Mutations in a minibinder against a bacterial OsmC-like protein

Target, a bacterial OsmC-like protein: MARRLKVPLEKVRARVVGRFWSEGSALAGTLQTGCDGFDLELEVESPAPPEEIARLVRLASAGCYVEQALAHATPVRTRVILNGDPLDR

Starting binder: QKRQDKTIEVEVEFTPIPGTDLWKQRIRVKITGDNQTRVVPVPYPGGTDPLVVEPDRWGEIEVTIRADDDDILDLPPRFLLNSQPLN

Modelled complex:
């Protein structure tokens, strides 16, 4: 996205914080895990106008498959194959 | 019944190398709430390098990548997957 806009960048720093938790025991069959969310901080150094940087960041975020998958409830479907055969899930 | 919390913090910094289309990519990872040293696979356009992270301390690695300005802005969100918990 940014390449098509030709926005000059002199430094980009990103900081991502993920918060995770676990409860229970795998041996007892009670293990549960989860994620309370992610925080993203993006620091940019550029001679470009602030409005141009803000627009660029919005476009990059909208076009990032990984970020969009994490920001929305995305289903995960699992299929297990054991020794060539489907395993009951 | 006590919940065990882990926090994974990833910092990525990109700085252009003057006169080239190369960038320095500095990556730091800190894991809080874990009492074990972990080896975190750090992906970059040319491969994957292991990064050793001691409990509650920043581990750091620097690589040189070939990228343009557009690619640099697209890379930081991809590190969200690398911030998943390790057991």
């Amino acid at each position: 996205m940014a390449r098509r806009l030709k926005v000059p960048l002199e430094k980009v720093r990103a900081r991502v914080v993920g918060r995770f938790w676990s409860e229970g025991s795998a041996l007892a069959g009670t293990l549960q895990t989860g994620c309370d969310g992610f925080d993203l901080e993006l620091e940019v150094e550029s001679p470009a106008p602030p409005e141009e940087i803000a627009r660029l960041v919005r476009l990059a975020s909208a076009g990032c498959y990984v970020e969009q998958a994490l920001a929305h409830a995305t289903p995960v479907r699992t299929r297990v194959i054991l020794n060539g055969d489907p395993l009951d899930r | 019944q006590k919940r065990q919390d882990k926090t994974i913090e990833v910092e990525v910094e990109f700085t252009p190398i003057p006169g080239t289309d190369l960038w320095k990519q500095r990556i730091r990872v800190k894991i809080t709430g874990d009492n074990q040293t972990r080896v975190v696979p750090v992906p970059y356009p040319g491969g994957t390098d292991p990064l050793v992270v001691e409990p509650d301390r920043w581990g750091e690695i620097e690589v040189t990548i070939r990228a343009d300005d557009d690619d640099i802005l697209d890379l930081p969100p991809r590190f969200l997957l690398n911030s998943q918990p390790l057991n």

All structures and changes in binding described here were computed, not measured.

Mutant 1. The binder bearing Asp5Arg and Asp69Gly was predicted to outperform the starting design, and it became the reference. In the binder's first strand, Asp5 had only grazed the target's Phe20 and Trp21, whereas Arg5 formed a salt bridge with target Asp36. Binder Arg3 switched its own bridge from Asp36 to target Glu23, so both acids were now paired, a plausible source of the gain. Gly69, in a loop, gave up the aspartate's contact with target Leu9.

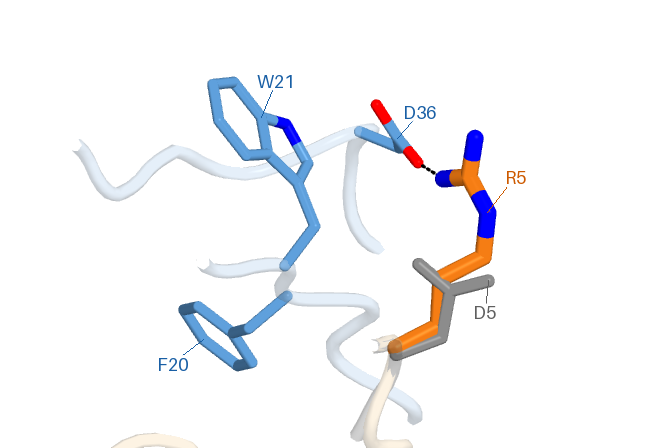
Asp5Arg near target Phe20, Trp21 and Asp36, with the old side chain gray, the new one orange and target residues blue. Here and below, any dashes link polar atoms that lie close in one sampled model; the discussion ignores those that don't recur across predictions.

Mutant 2. Leu73Tyr with Asp74Ser, both in the binder's helix, was predicted to be binding-neutral, and the reference was kept. The pose shifted. Leu73 had lain against target Leu9, Val12, Leu42 and Leu56; the tyrosine met Leu40, Leu42, Ala60, Ser61 and Cys64 and hydrogen-bonded to Glu67. Position 74 traded target Met1 for a glancing contact with Cys64. The new contacts apparently only offset the old.

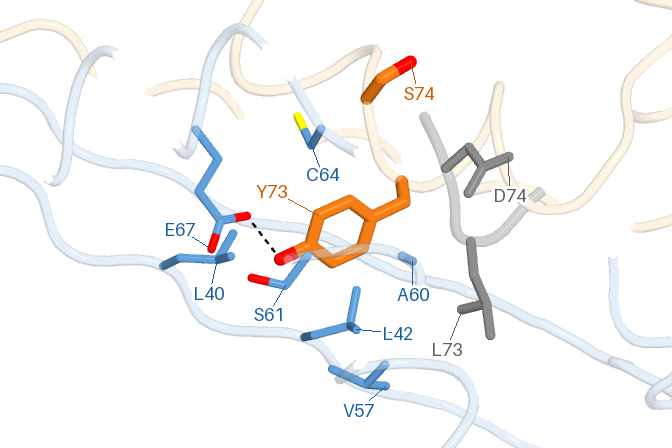
Leu73Tyr and Asp74Ser with target Leu40, Leu42, Ala60, Ser61, Cys64 and Glu67.

Mutant 3. Against the reference, Lys6Arg and Pro76Ala were predicted to leave binding about unchanged, and neither was retained. Strand position 6 kept its backbone hydrogen bond to target Phe20, which needs no particular side chain. In the helix, Ala76 scarcely reached target Ala14 and Leu42, where the proline had rested, while binder Leu80 gained contact with target Val16.

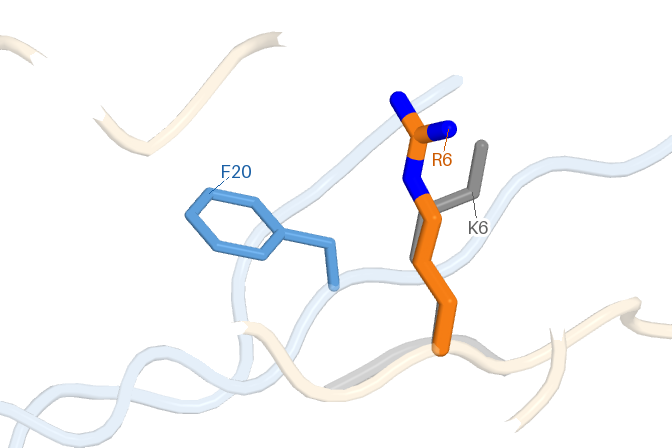
Lys6Arg beside target Phe20.

Mutant 4. On this prediction, Asp74Glu with Pro77Leu would make binding stronger, and the mutant became the reference. Glu74 left target Met1 for Cys64 and Val66, and Leu77 lay against Val66 and Glu67 where the proline had met Cys64 and Glu67. The pose shifted, moving binder Leu73 away from target Leu9, Val12 and Leu56 and onto Leu40 and Ala60. Leucine suits a helix better than proline and may have helped reseat it, although the two mutations were not separated.

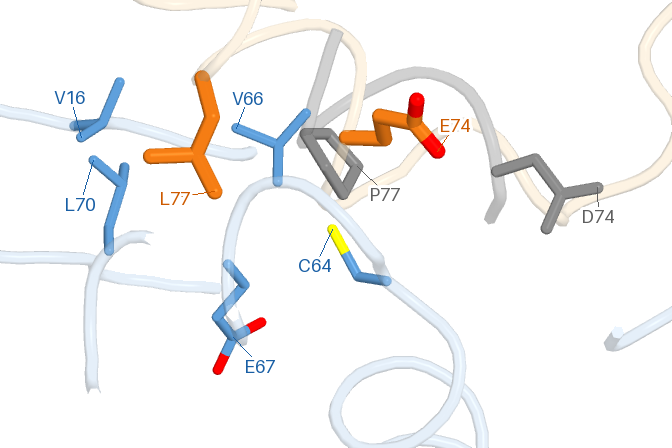
Pro77Leu and Asp74Glu near target Cys64, Val66 and Glu67, with the old binder laid onto the new pose.

Mutant 5. The binder bearing Arg5Asp and Val10Ile was predicted to underperform the reference by a wide margin and was discarded. Restoring Asp5 removed the salt bridge to target Asp36, and binder Arg3 returned to that acid, abandoning Glu23. Ile10 preserved the strand's backbone bond to target Val16, but binder Leu73 lost target Leu40 and Ser61. Together with mutant 1, this suggested that Arg5 mattered, though a cost from the larger Ile10 could not be excluded.

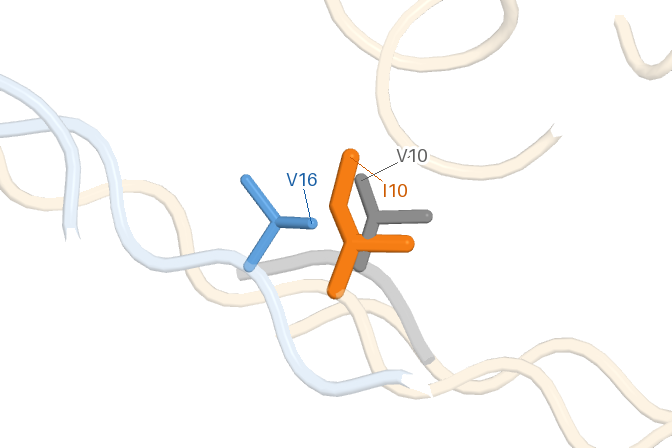
Val10Ile beside target Val16.

Mutant 6. Leu73Ile with Ser83Ala was a predicted gain for binding, and both were carried forward. Ile73 kept the leucine's contacts with target Leu40, Leu42, Ala60 and Ser61 and added Glu67, so its branched shape may have fitted this largely nonpolar pocket more closely. Position 83 made no lasting target contact in either form, but alanine could have contributed by stabilizing the binder's helix.

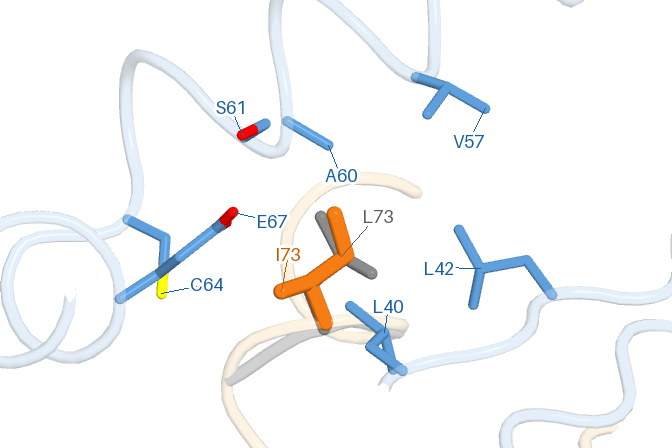
Leu73Ile among target Leu40, Leu42, Ala60, Ser61 and Glu67.

Mutant 7. Against the reference, Leu77Asn and Gln84Leu were predicted to give an essentially unchanged binder, and the pair was set aside. Asn77 replaced the leucine's packing against target Val66 and Glu67 with a Cys64 contact and a hydrogen bond to Glu67. In the loop after the helix, Leu84 kept target Phe20 and added Phe38. Small gains and losses along the binder's first strand accompanied these changes, and opposing effects may have cancelled.

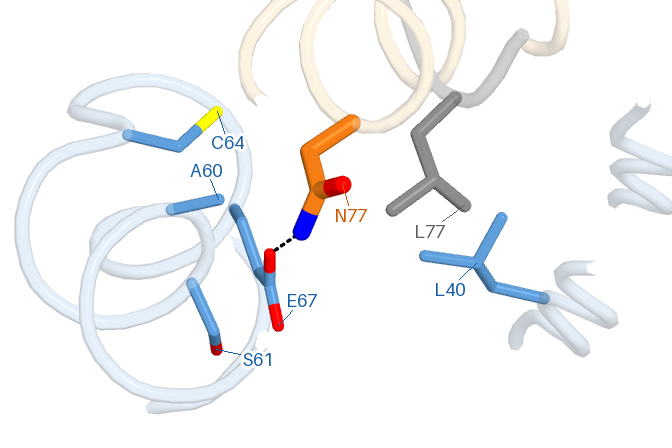
Leu77Asn near target Cys64 and Glu67, with the old binder laid onto the new pose.

Mutant 8. On this prediction, Pro16Ala with Leu80Tyr would make binding much weaker, so the reference stood. Ala16, in the first strand, made a backbone hydrogen bond to target Glu10, which the proline had simply touched. Tyr80 kept the leucine's contacts with target Val16, Val17, Phe20 and Phe38 and hydrogen-bonded to the Gly18 backbone. However, binder Ile73 lost target Leu40 and Glu67, and binder Val10 lost target Val16. The bulky ring may have disturbed neighboring packing, or the strand may have missed the proline's rigidity.

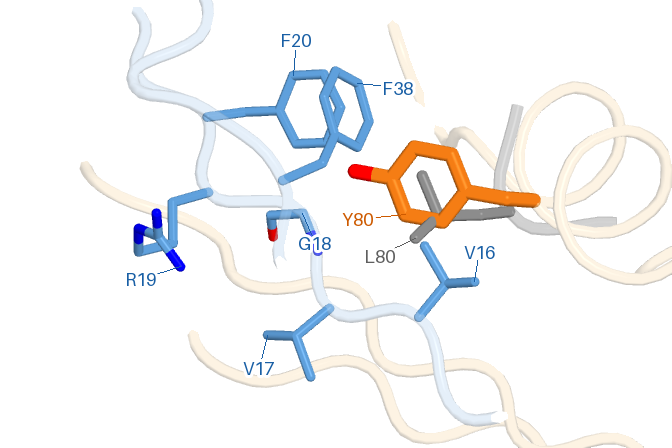
Leu80Tyr with target Val16, Val17, Gly18, Phe20 and Phe38.

Mutant 9. The binder bearing Ile72Thr and Ile73Val was predicted to fall far short of the reference and was dropped. Thr72, just before the helix, still touched target Val12, though with a smaller, more polar side chain. Val73 kept target Leu40 and Glu67 and met Cys64, but lost Leu42, Ala60 and Ser61. An underfilled pocket was a likely cause, possibly compounded by the threonine.

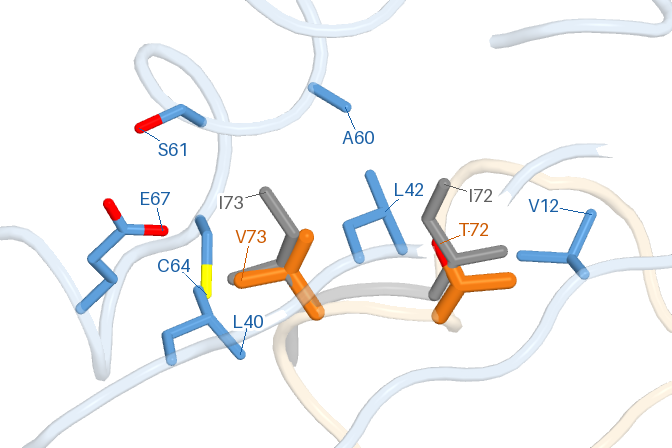
Ile73Val and Ile72Thr with target Val12, Leu40, Leu42, Ala60, Ser61, Cys64 and Glu67.

Mutant 10. Gly69Asp with Arg78Glu was computed to be neutral for binding and was not adopted. Gly69 had only brushed target Met1, Ala2 and Ala60, while Asp69 lay against target Arg4. In the helix, Glu78 largely lost the arginine's contact with target Val66. Tolerance of both a reversion and a charge reversal suggested that these positions were peripheral.

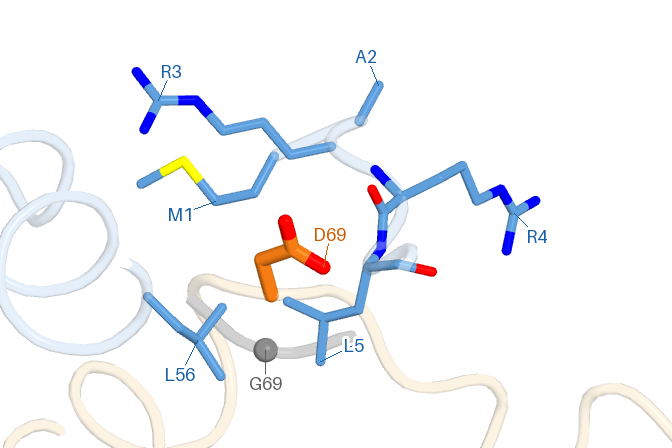
Gly69Asp near target Met1, Ala2 and Arg4.

Mutant 11. Against the reference, Asp70Val and Gln84Leu were predicted to produce a better binder, which became the new reference. Asp70, in the loop before the helix, had touched target Met1 and Ala60, whereas Val70 had no persistent partner. Leu84 lay against target Phe20, as the glutamine had. The contacts did not explain the gain, although leucine is a natural nonpolar partner for an aromatic ring.

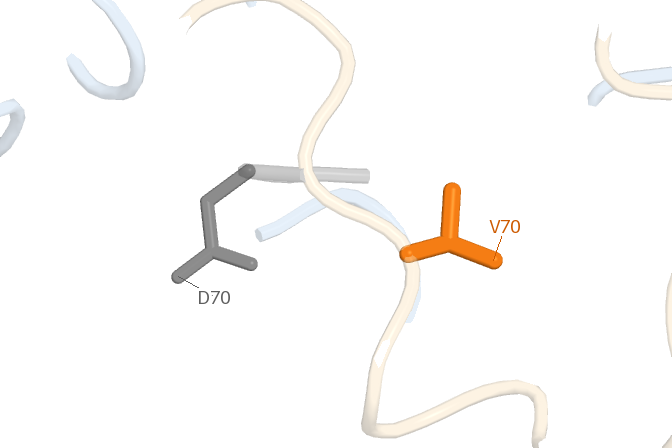
Asp70Val, with the old binder laid onto the new pose and no target residue close enough to be drawn.

Mutant 12. On this prediction, Glu11Lys with Leu81Arg would make binding far weaker, and neither was kept. Glu11, in the first strand, had lain against target Arg13; Lys11 met Arg15 instead, placing a positive charge on an already basic surface. In the helix, Leu81 had lightly touched target Val66 and Leu70, and Arg81 made no stable contact. Charge repulsion, loss of nonpolar cover or both could have been responsible.

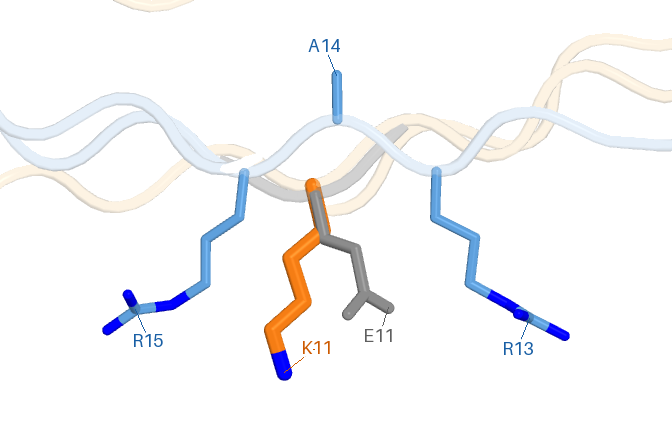
Glu11Lys near target Arg13, Ala14 and Arg15.

Mutant 13. The binder bearing Gln4Val and Thr7His was predicted to perform like the reference, which was retained. Val4 preserved the first strand's backbone hydrogen bond to target Ser22. His7 rested against target Arg19, which the threonine had scarcely reached. This contact, and new ones from binder Gln1 to target Thr30 and binder Ala67 to target Arg3, brought no evident benefit.

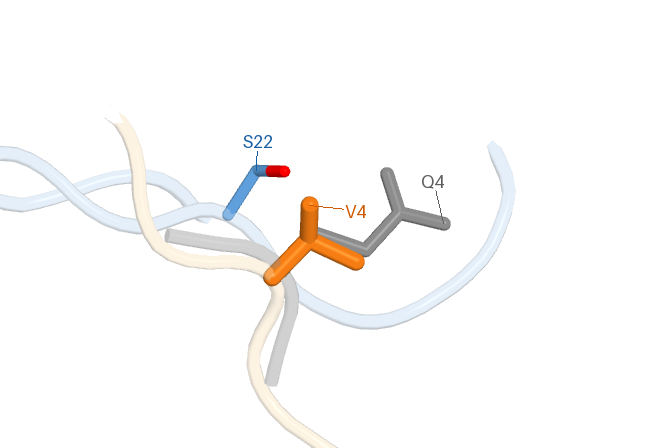
Gln4Val beside target Ser22.

Mutant 14. Gln4Glu with Glu11Asp was binding-neutral in the prediction and was not carried forward. Position 4 again kept its backbone bond to target Ser22. Asp11 maintained the contact with target Arg13 and formed a salt bridge to it, while binder Glu13 lost its bridge to the same arginine. One ion pair thus appeared to replace another, with the strand's negative charge at position 11 preserved.

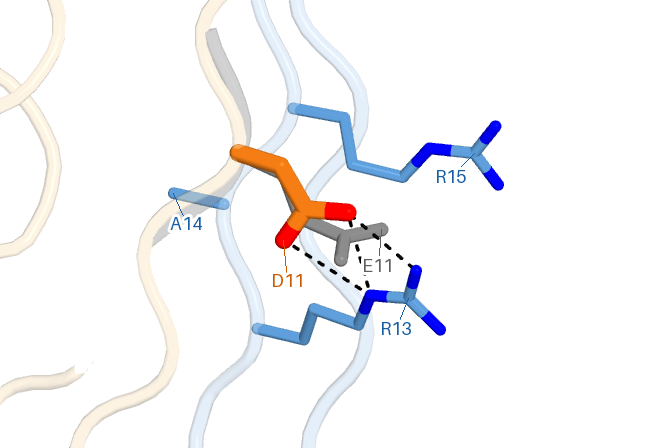
Glu11Asp near target Arg13, Ala14 and Arg15.

Mutant 15. Against the reference, Glu9Gln and Leu81Glu were predicted to give a much poorer binder, which was discarded. Gln9 still lay against target Val17 but removed a negative charge from the strand facing the target's arginines. Glu81 lost the leucine's light contact with target Val66 and Leu70. Binder Glu13 also lost its bridge to target Arg13, Glu74 lost target Cys64, and Leu80 lost target Val17. As in mutant 12, a charge at 81 came with a less acidic strand, so their effects could not be separated.

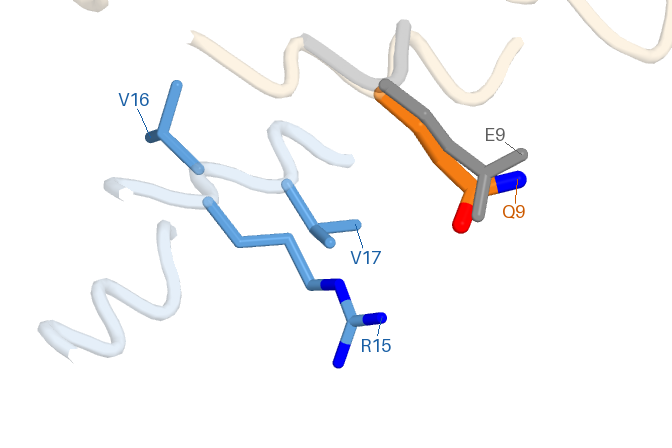
Glu9Gln near target Arg15, Val16 and Val17.

Mutant 16. On this prediction, Val12Ile with Arg78Ile would make binding little different, and the reference remained. Binder Ile12 kept the backbone hydrogen bond to target Ala14, and Ile78 touched target Val66 as the arginine had. Binder Pro76 gained contact with target Val16. With basic, acidic and nonpolar residues all tolerated, position 78 appeared undemanding.

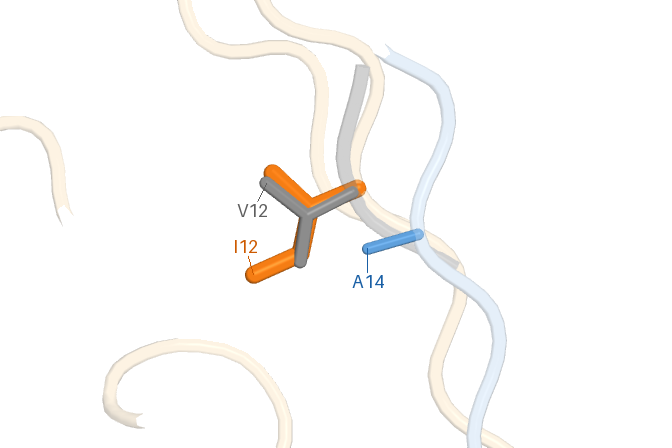
Val12Ile beside target Ala14.

Mutant 17. The binder bearing Ile72Phe and Ile73Leu was predicted to roughly match the reference and was not adopted. Phe72 extended beyond target Val12 to Leu42, Leu56 and Ala60. Leu73 kept the isoleucine's pocket contacts except target Glu67, and binder Glu74 lost target Cys64. The ring's added coverage may have balanced a slightly looser fit at 73.

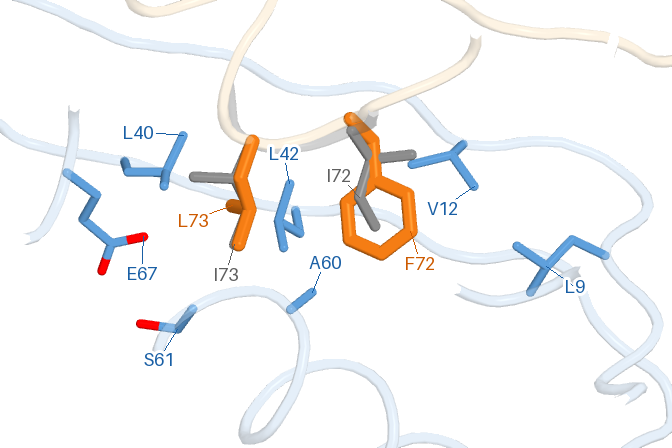
Ile73Leu and Ile72Phe with target Val12, Leu40, Leu42, Ala60, Ser61 and Glu67.

Mutant 18. Ile73Ala with Leu77Asn was a large predicted loss for binding and was rejected. Ile73 had contacted target Leu40, Leu42, Ala60, Ser61, Cys64 and Glu67, whereas the alanine only grazed Ala60. Asn77 traded target Val66 and Glu67 for Cys64, and several contacts of the binder's strand rearranged. Because Asn77 had been tolerated in mutant 7, albeit in a different background, the emptied pocket was the likelier cause.

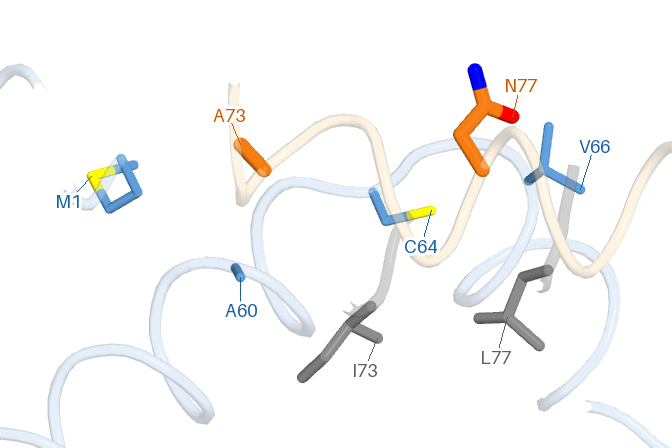
Ile73Ala and Leu77Asn near target Ala60, Cys64 and Val66, with the old binder laid onto the new pose.

The best design overall was mutant 11, which carried Asp5Arg, Asp69Gly, Asp70Val, Leu73Ile, Asp74Glu, Pro77Leu, Ser83Ala and Gln84Leu. It was predicted to bind far better than the starting design, with a confidently modelled interface.

Final binder: QKRQRKTIEVEVEFTPIPGTDLWKQRIRVKITGDNQTRVVPVPYPGGTDPLVVEPDRWGEIEVTIRADGVDIIELPLRFLLNALPLN

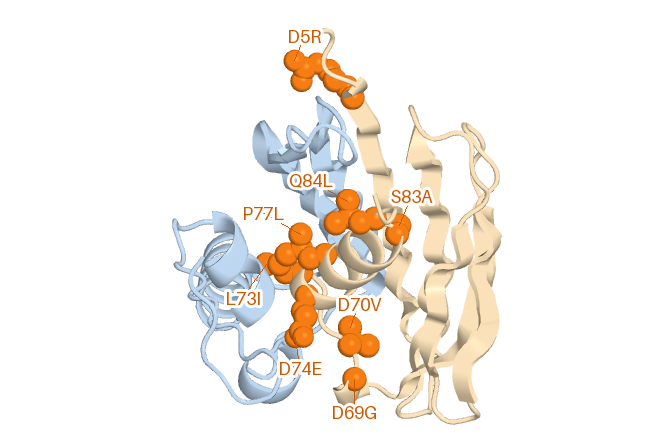
The final complex, with the target pale blue, the binder pale orange and the side chains that differ from the start as orange spheres.

The predictions favored a binder that paired a strand with the target's sheet and set a helix beside it. The even binder positions from 4 to 14 made backbone hydrogen bonds along the target from Ser22 to Val12, and substitutions at 4, 6 and 12 were tolerated. Favored charges complemented the target: Arg3 and Arg5 faced target Glu23 and Asp36, while acids at 9, 11 and 13 ran along the stretch bearing target Lys11, Arg13 and Arg15.

In the helix, the predictions favored a substantial hydrophobic residue at 73, with isoleucine in the best design, filling the pocket around target Leu40, Leu42 and Ala60. They also favored Leu80 against target Val16, Phe20 and Phe38, supported by nonpolar residues at 72, 77, 81 and 84. Positions 69 and 78 were permissive. The changes to avoid, each seen only alongside a second mutation, were valine or alanine at 73, tyrosine at 80, a charge at 81, aspartate at 5, and loss of the acid at 9 or 11.